Designing a minibinder for a cyclophilin TM1367-like domain

The surface this binder covers is a patch of strands bearing aromatic, methionine and acidic side chains, bordered by loops. It belongs to a cyclophilin TM1367-like domain-containing protein, and the 63-residue binder lays two helices against it. Nothing here comes from experiment: all structures and binding effects are computed predictions.

Target sequence: MKITIAIEDEEFAATFTKEFSPKTVEKIVDSLPIESEVMTWGDEVYFDIPVEMEEENAKETVSKGDLGYWPAGRTLCIFYGKTPLSESEENIIPASAVNIVGRIAEPDRLKRIDPKGGERIRVSEWY

Starting binder: NERLEARRRALIRLIKILRFLMDYWESRGDNSERVRKILETLEEQIRIAKIKLRIIEEELEQQ

Predicted starting complex, target first:
């Protein structure tokens, strides 16, 4: 499913995929559009979403460009580089296991934007 | 000013989340080197977030 992620005036193409966490993806899609506030942790953006889900094939490592739902925080996460727990961009370690739900295009552009926290973020269906 | 308040709220949430993670890893009873490094990183991240929070709070007082 194609979606748009907007951080302030910057729009990113993204996709949800049911490959790993289909129930989580369904709940997120049912909640669109989502508007929230950016939080950051290293090269990770995360934000509250109105979705409560347990772990669903959750992963302890993720790849640059992954979208994950973090059950412990009830947030959607965007991984665009190393978290403080990661030793490389090839093996990104989230704070705890996340349900993989999709991918974002242009993670290096998100890194260059370098969000600071507090930015408005919107997730919506792609038109 | 509104942007600074939003950043302040985000840092307060981050500190709460990092404390929750410290409690999670400590409660496991896992004394491995891996977990020790995780806890050390979390403590450092809390310290950094608190410094950033103080800076933002000082800026808000001057506005």
């Amino acid at each position: 499913m194609k979606i748009t992620i907007a951080i302030e005036d910057e729009e990113f193409a993204a996709t949800f995929t049911k490959e790993f966490s289909p129930k989580t993806v369904e709940k997120i899609v049912d909640s669109l559009p989502i508007e929230s506030e950016v939080m950051t942790w290293g090269d990770e953006v995360y934000f509250d979403i109105p979705v409560e889900m347990e772990e669903e094939n959750a992963k302890e490592t993720v790849s640059k460009g992954d979208l994950g739902y973090w059950p412990a925080g009830r947030t959607l996460c965007i991984f665009y580089g190393k978290t403080p727990l990661s030793e490389s961009e090839e093996n990104i370690i989230p704070a705890s296991a996340v349900n993989i739900v999709g991918r974002i295009a242009e993670p290096d552009r998100l890194k260059r934007i370098d969000p600071k926290g507090g930015e408005r973020i919107r997730v919506s269906e792609w038109y | 000013n509104e942007r600074l308040e939003a950043r302040r709220r985000a840092l307060i949430r981050l500190i709460k989340i990092l404390r929750f993670l410290m409690d999670y890893w400590e409660s496991r009873g896992d004394n491995s080197e891996r977990v020790r490094k995780i806890l050390e990183t979390l403590e450092e991240q809390i310290r950094i977030a608190k410094i950033k929070l103080r800076i933002i709070e000082e800026e808000l007082e001057q506005q």

Each round mutates the template, meaning the best design so far, and is judged against it. Mutated residues always belong to the binder, and the residues they touch belong to the target.

1. What happens with isoleucine in place of Gln45, which rests on the target's Pro84 from the second helix? By the model, the variant is less likely to bind, and the starting design remains the template. No reliable bound position emerges. A branched, wholly nonpolar side chain may fit poorly where glutamine offers flexibility and a polar tip.

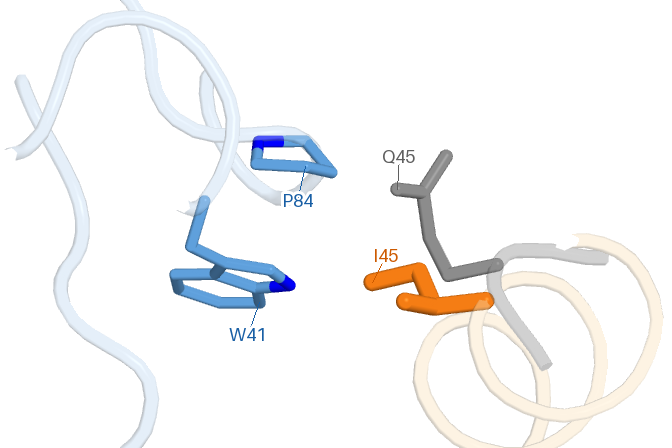
Isoleucine in place of Gln45 near the target's Trp41 and Pro84, with the old side chain gray, the new one orange and target residues blue. Only one of the repeated predictions is pictured each time, with dashes for its possible hydrogen bonds; some don't hold up in repeat predictions, and the text doesn't count them.

2. In the first helix, Ala6 lies against the target's Gly118 and Arg7 against Lys116, while Arg13 packs on Met39 and forms a salt bridge with Asp48. What follows from isoleucine in place of Ala6 and leucine in place of both arginines? The predicted chance of binding falls, and the set is dropped. The model cannot place the variant with confidence. Losing the salt bridge is one plausible cause, though crowding near the glycine could also contribute.

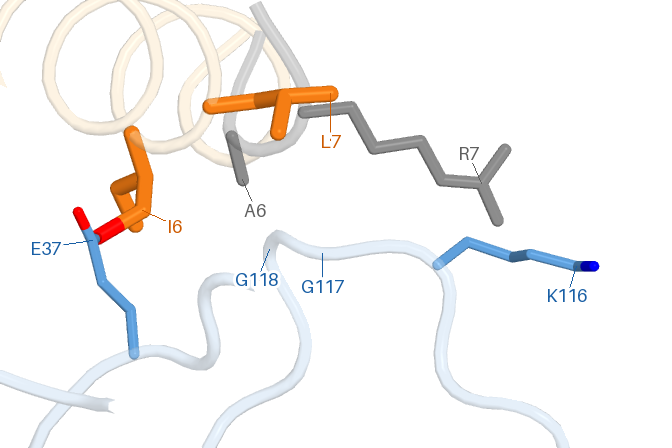
Leucine in place of Arg7 and isoleucine in place of Ala6, with the target's Glu37, Lys116, Gly117 and Gly118.

3. Phe20, in the first helix, only grazes the target's Ala72. How does tyrosine in place of Phe20 fare? It is about as likely to bind, by the model, so the template stands. The new ring also just brushes Ala72, and the binder's Ala10 loses its contact with Gly117. The added hydroxyl apparently finds no useful partner.

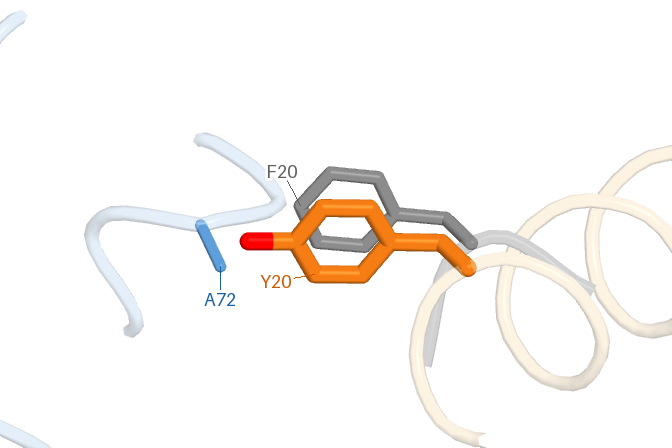
Tyrosine in place of Phe20, beside the target's Ala72.

4. Consider leucine in place of Arg7, which touches the target's Lys116, with tryptophan in place of Ile38, which meets Leu85 from the second helix. What is the result? The model rates this pair less likely to bind, and neither mutation is kept. The bound arrangement is uncertain. Tryptophan may be too bulky beside Leu85, but leucine at position 7 has now appeared in two unfavorable sets and could share the blame.

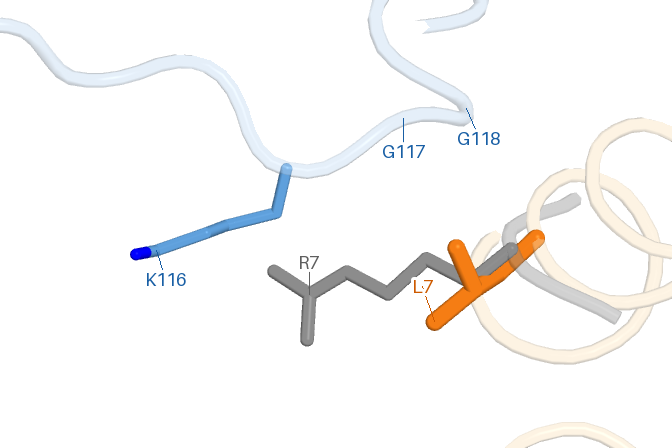
Leucine in place of Arg7, near the target's Lys116, Gly117 and Gly118.

5. Ala10 sits against the target's Gly117, Leu21 contacts Trp70 and Ala95, and Arg34 hardly reaches Glu60. What comes of asparagine in place of Ala10, glutamine in place of Leu21 and valine in place of Arg34? Binding becomes less likely in the model, and the template is unchanged. There is no dependable complex to inspect. Asparagine may crowd a close approach to the target's backbone, or glutamine may cover Trp70 less well; the round cannot separate these effects.

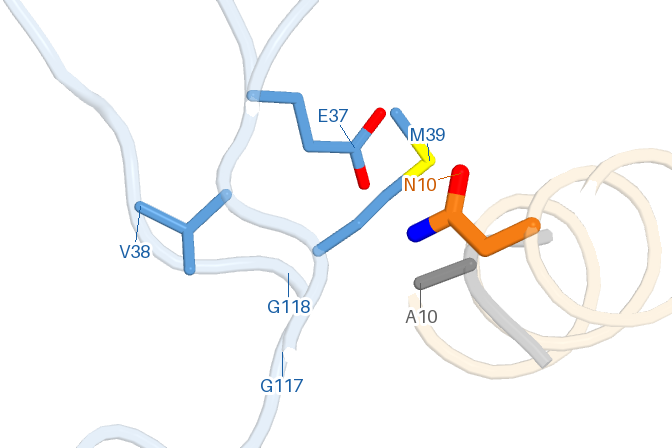
Asparagine in place of Ala10, with the target's Glu37, Val38, Met39, Gly117 and Gly118.

6. Arg9 forms a salt bridge with the target's Glu37, one helical turn from the bridge between Arg13 and Asp48. What do lysine in place of Arg9 and isoleucine in place of Arg13 do? They leave the design less likely to bind, by the model, and are discarded. Its placement on the target is unresolved. Since lysine preserves a positive charge and isoleucine removes one, position 13 is the stronger suspect.

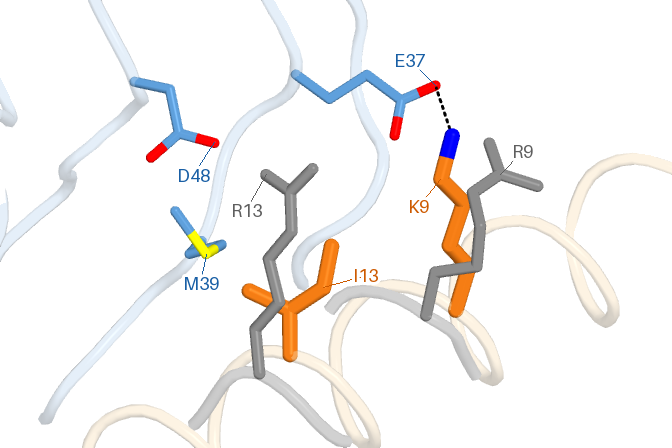
Isoleucine in place of Arg13 and lysine in place of Arg9, with the target's Glu37, Met39 and Asp48.

7. What about asparagine in place of Arg13, the partner of the target's Met39 and Asp48, with nothing else changed? The model again finds binding less likely, so arginine stays. No trustworthy complex forms, and this time a single mutation is responsible. Asparagine is polar but short and neutral, which suggests that the site needs reach, positive charge or both.

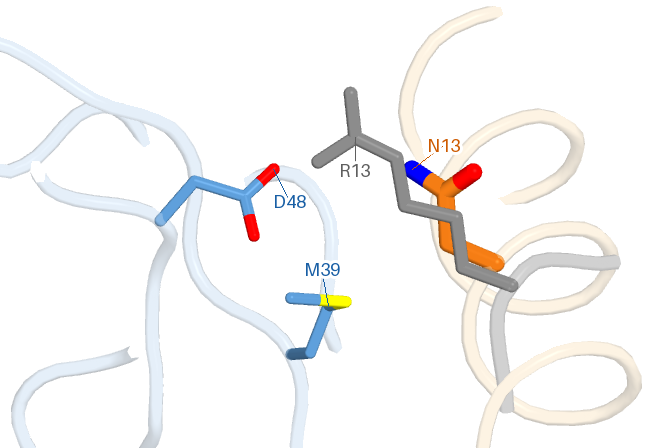
Asparagine in place of Arg13, near the target's Met39 and Asp48.

8. In the second helix, Lys37 has no lasting contact with the target, and Gln45 rests on Pro84. What is the effect of tyrosine in place of Lys37 together with serine in place of Gln45? This design is far more likely to bind, by the model, and becomes the template. Tyr37 packs on the target's Leu85, while Ser45 touches and hydrogen-bonds to the target's Trp41. In the first helix, Phe20 now meets Trp70, and Trp25 hydrogen-bonds to the backbone of Ala95. Extra nonpolar cover and a small polar partner for the indole ring may seat both helices better, though neither mutation is tested alone.

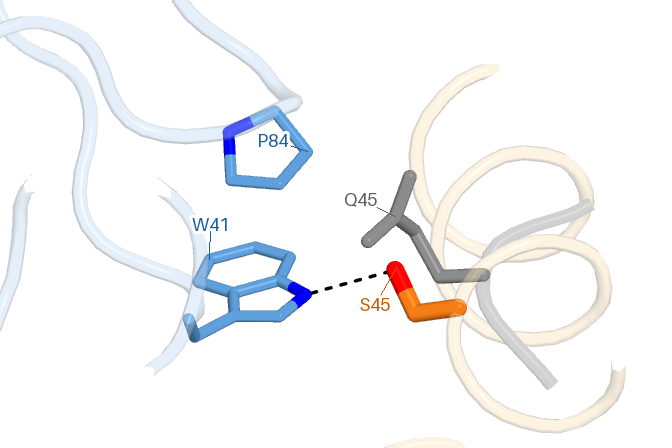
Serine in place of Gln45, with the target's Trp41 and Pro84.

9. Arg7 still lies along the target's Lys116, and Arg13 still engages Met39 and Asp48. How does the design respond to glutamate in place of Arg7 and glutamine in place of Arg13? Its predicted likelihood of binding drops sharply, and the round 8 template is retained. The model settles on no convincing position. Glutamate could in principle pair with Lys116, but any such benefit seems outweighed, perhaps by the loss of positive charge facing Asp48.

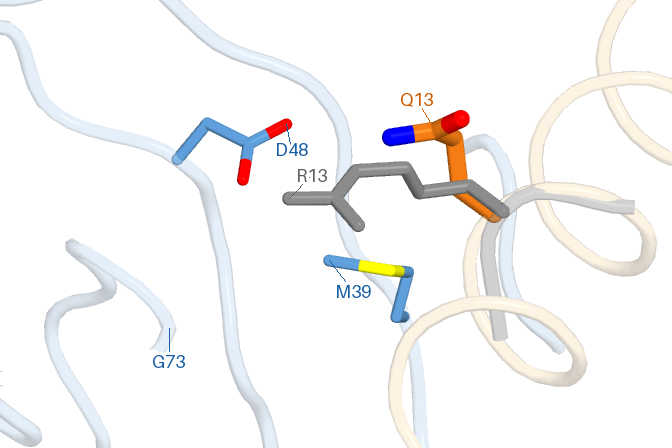
Glutamine in place of Arg13, with the variant laid onto the earlier design's pose near the target's Met39, Asp48 and Gly73.

10. Arg9 pairs with the target's Glu37, Arg13 contacts Met39 and Asp48, and the binder's Tyr37 covers Leu85. What results from glutamine in place of Arg9, methionine in place of Arg13 and leucine in place of Tyr37? By the model, binding is far less likely, and all three are set aside. The variant cannot be positioned reliably. Methionine has length but no charge, and removing both salt bridges while shrinking the side chain at Leu85 probably costs too much.

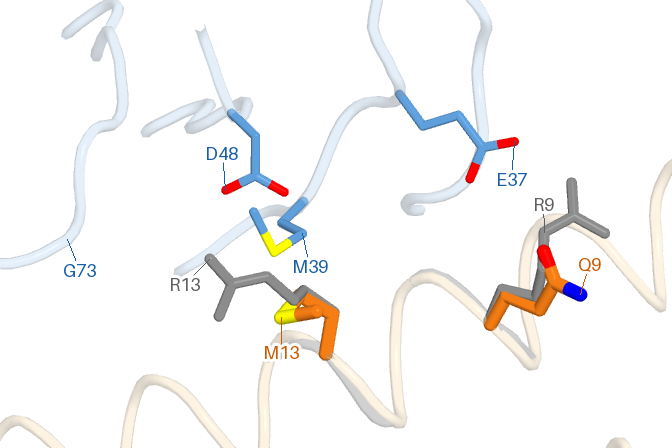
Methionine in place of Arg13 and glutamine in place of Arg9, with the variant laid onto the earlier design's pose near the target's Glu37, Met39, Asp48 and Gly73.

11. Leu18, in the first helix, presses against the target's Trp41. What does tyrosine in place of Leu18 bring? This one mutation makes the design far less likely to bind in the model, so leucine is kept. No credible bound structure is found. The space beside Trp41 may suit a compact aliphatic group and leave no room for a long ring with a polar end.

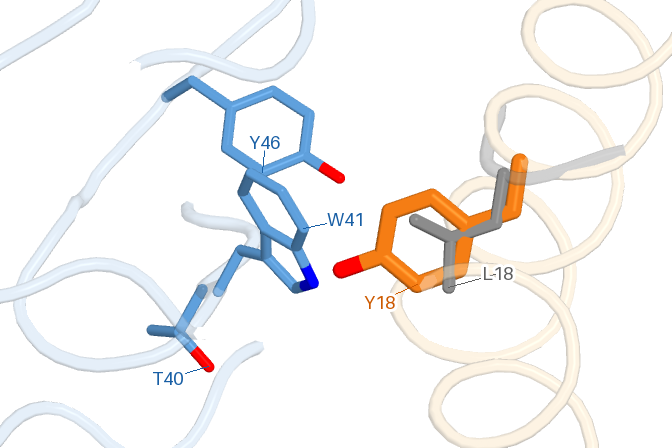
Tyrosine in place of Leu18, with the target's Thr40, Trp41 and Tyr46.

12. One turn further along, Leu21 contacts the target's Trp70 and Ala95. What happens with histidine in place of Leu21? The model finds it more likely to bind, and it enters the template. His21 keeps both contacts, extends to Ser96, and hydrogen-bonds to Tyr46 and Ser96; the binder's Leu14 also picks up Thr40. Imidazole probably suits this spot because it combines a flat packing face with nitrogens for nearby hydroxyls. Glutamine, tried within round 5, is polar but lacks that ring.

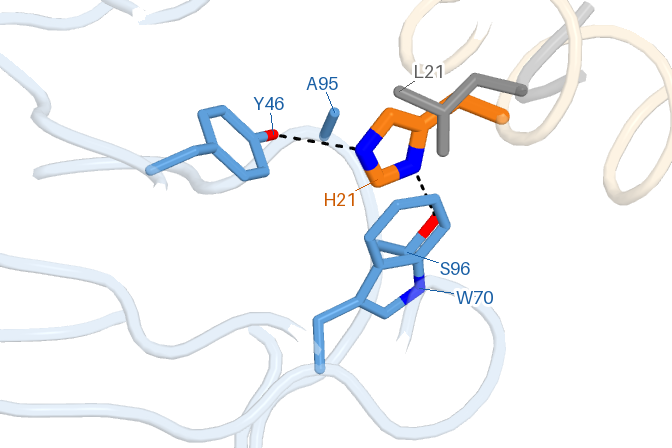
Histidine in place of Leu21, among the target's Tyr46, Trp70, Ala95 and Ser96.

13. Along the binder's second helix, Tyr37 touches the target's Leu85, Thr41 touches Pro84 and Leu85, and Leu42 touches the target's Trp41. How do valine in place of Tyr37, tryptophan in place of Thr41 and isoleucine in place of Leu42 fare? The combination is far less likely to bind, by the model, and the round 12 template stays. Its binding position is left in doubt. The large new ring may collide with the target's loop while valine gives up coverage of Leu85, but the individual costs are unknown.

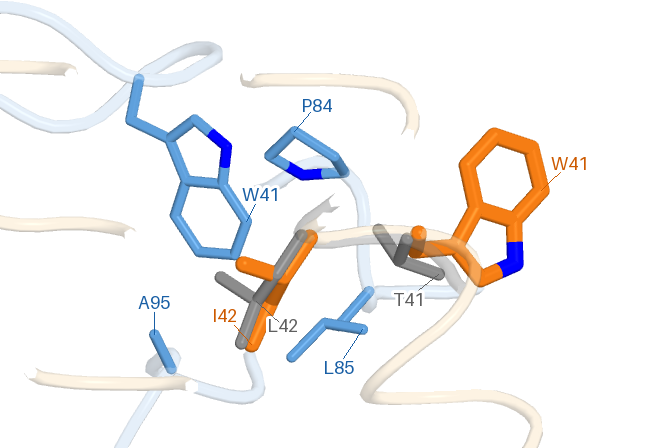
Tryptophan in place of Thr41 and isoleucine in place of Leu42, with the target's Trp41, Pro84, Leu85 and Ala95.

14. In the first helix, Ile17 now packs on the target's Met39, Tyr46 and Trp70, and Trp25 hydrogen-bonds to the backbone of Ala95. What follows from tyrosine in place of each? Binding becomes more likely in the model, and both mutations are carried forward. Tyr17 keeps the old contacts, reaches Thr75 and Asp48, and hydrogen-bonds to the latter, while Tyr25 preserves the backbone bond. The binder's Leu14 shifts from Thr40 to Tyr46, and His21 loses its bond to Tyr46. The wider reach of Tyr17 is a tempting explanation, but the gain belongs to the pair.

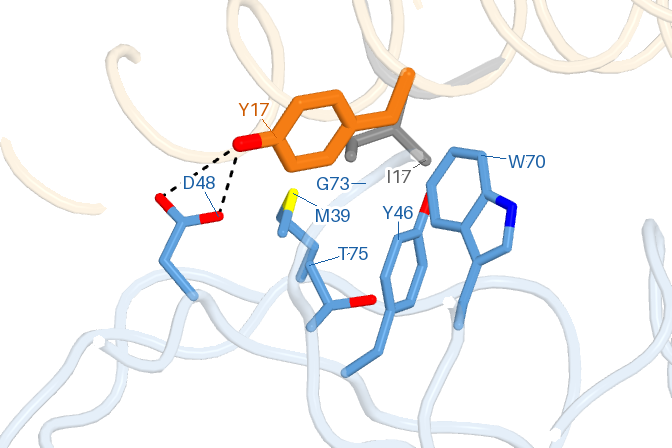
Tyrosine in place of Ile17, with the target's Met39, Tyr46, Asp48, Trp70, Gly73 and Thr75.

15. Arg13 contacts the target's Met39 and Asp48, Leu14 lies on Tyr46, and Phe20 lies on Trp70. What comes of lysine in place of Arg13, alanine in place of Leu14 and leucine in place of Phe20? The resulting design is more likely to bind, by the model, and takes over as the template. Lys13 keeps both the packing and the salt bridge, unlike what any neutral replacement could offer. Ala14 only skims Met39 and Tyr46, and Leu20 contacts Trp70 and Ala72. Tyr17 gains Gly73, while Ser45 stops packing on the target's Trp41 but keeps its hydrogen bond. Smaller side chains may let the helix settle more comfortably, although no one mutation can be credited.

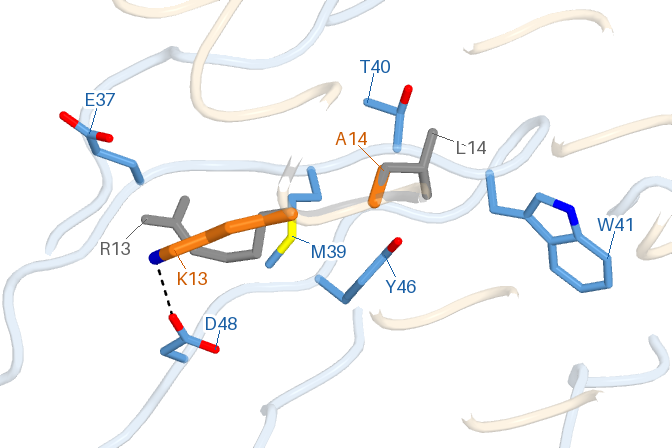
Lysine in place of Arg13 and alanine in place of Leu14, with target residues including Met39, Tyr46 and Asp48.

16. Ala10 remains against the target's Gly117. What is the effect of leucine in place of Ala10? The model judges the variant less likely to bind, so alanine stays. Leu10 contacts Glu37, Met39 and Gly118, but the binder's Ala6 and Arg7 lose their hold on Gly118 and Lys116. The larger side chain probably props this end of the helix away from the target, which would also fit the asparagine of round 5.

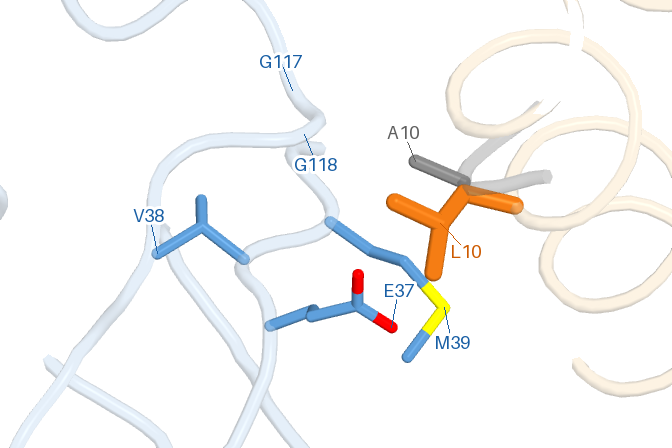
Leucine in place of Ala10, with the target's Glu37, Val38, Met39, Gly117 and Gly118.

17. His21 packs on the target's Trp70, Ala95 and Ser96 and hydrogen-bonds to that serine, while the binder's Thr41 rests on Pro84 and Leu85. What do tyrosine in place of His21 and valine in place of Thr41 do? Together they make binding less likely, by the model, and are not adopted. Both new residues keep the same packing partners, but the bond to Ser96 disappears. That loss is the likeliest reason, though a cost from valine cannot be excluded.

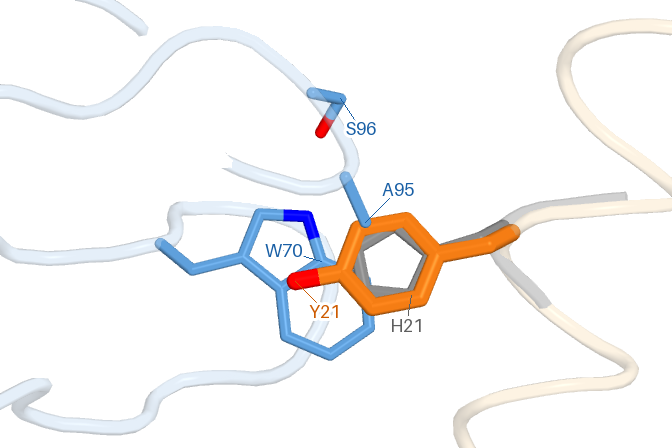
Tyrosine in place of His21, with the target's Trp70, Ala95 and Ser96.

18. Arg9 pairs with the target's Glu37, and Tyr17 spans Met39, Tyr46, Trp70, Gly73 and Thr75 while hydrogen-bonding to Asp48. How do methionine in place of Arg9 and leucine in place of Tyr17 fare? By the model, the design is about as likely to bind as before, and the template is unchanged. Met9 makes no stable contact, and Leu17 touches only Met39, Tyr46 and Trp70. Meanwhile the binder's Lys13 gains a salt bridge to Glu37, and Ala14 packs on Met39. These shifts may offset the losses, so neither Arg9 nor the hydrogen bond of Tyr17 seems essential here.

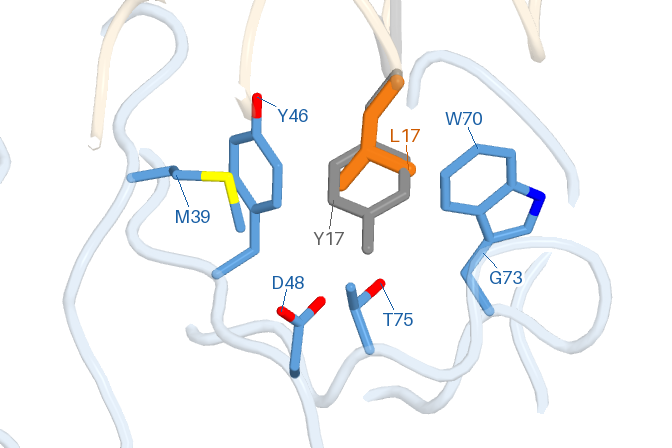
Leucine in place of Tyr17, with the target's Met39, Tyr46, Asp48, Trp70, Gly73 and Thr75.

The best design overall comes from round 15 and carries the mutations of rounds 8, 12, 14 and 15. By the model it is far more likely to bind than the starting design, and its interface is predicted with confidence.

Final binder: NERLEARRRALIKAIKYLRLHMDYYESRGDNSERVRYILETLEESIRIAKIKLRIIEEELEQQ

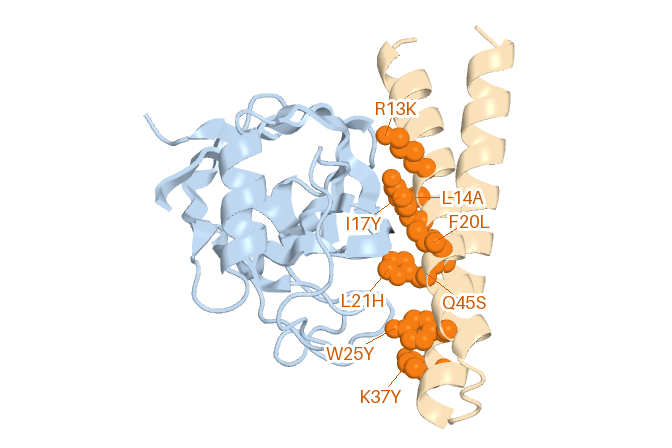
The whole final complex, with the target pale blue, the binder pale orange and side chains that differ from the start shown as orange spheres.

What, then, does this target want from a binder? In the first helix, the predictions favor a long, positive side chain at position 13, lysine or arginine, to cross the target's Met39 and pair with Asp48. Position 17 takes tyrosine, or apparently leucine, against Tyr46 and Trp70. Leucine suits position 18 beside Trp41, and histidine suits position 21, where it packs on Trp70 and bonds to Ser96. Alanine at position 10 keeps the helix close to Gly117. Alanine at 14, leucine at 20 and tyrosine at 25 are supported only in combination with other mutations.

In the second helix, the predictions favor tyrosine at position 37 over the target's Leu85 together with serine at 45, bonded to the target's Trp41. The binder's original Ile38, Thr41 and Leu42 complete that face.

The choices to avoid, by the model, are a neutral residue at position 13, extra bulk at 10, tyrosine at 18 and isoleucine at 45. Tryptophan at 38 or 41, tyrosine at 21 and replacements for Arg7 also appear only in designs less likely to bind, though always alongside other mutations.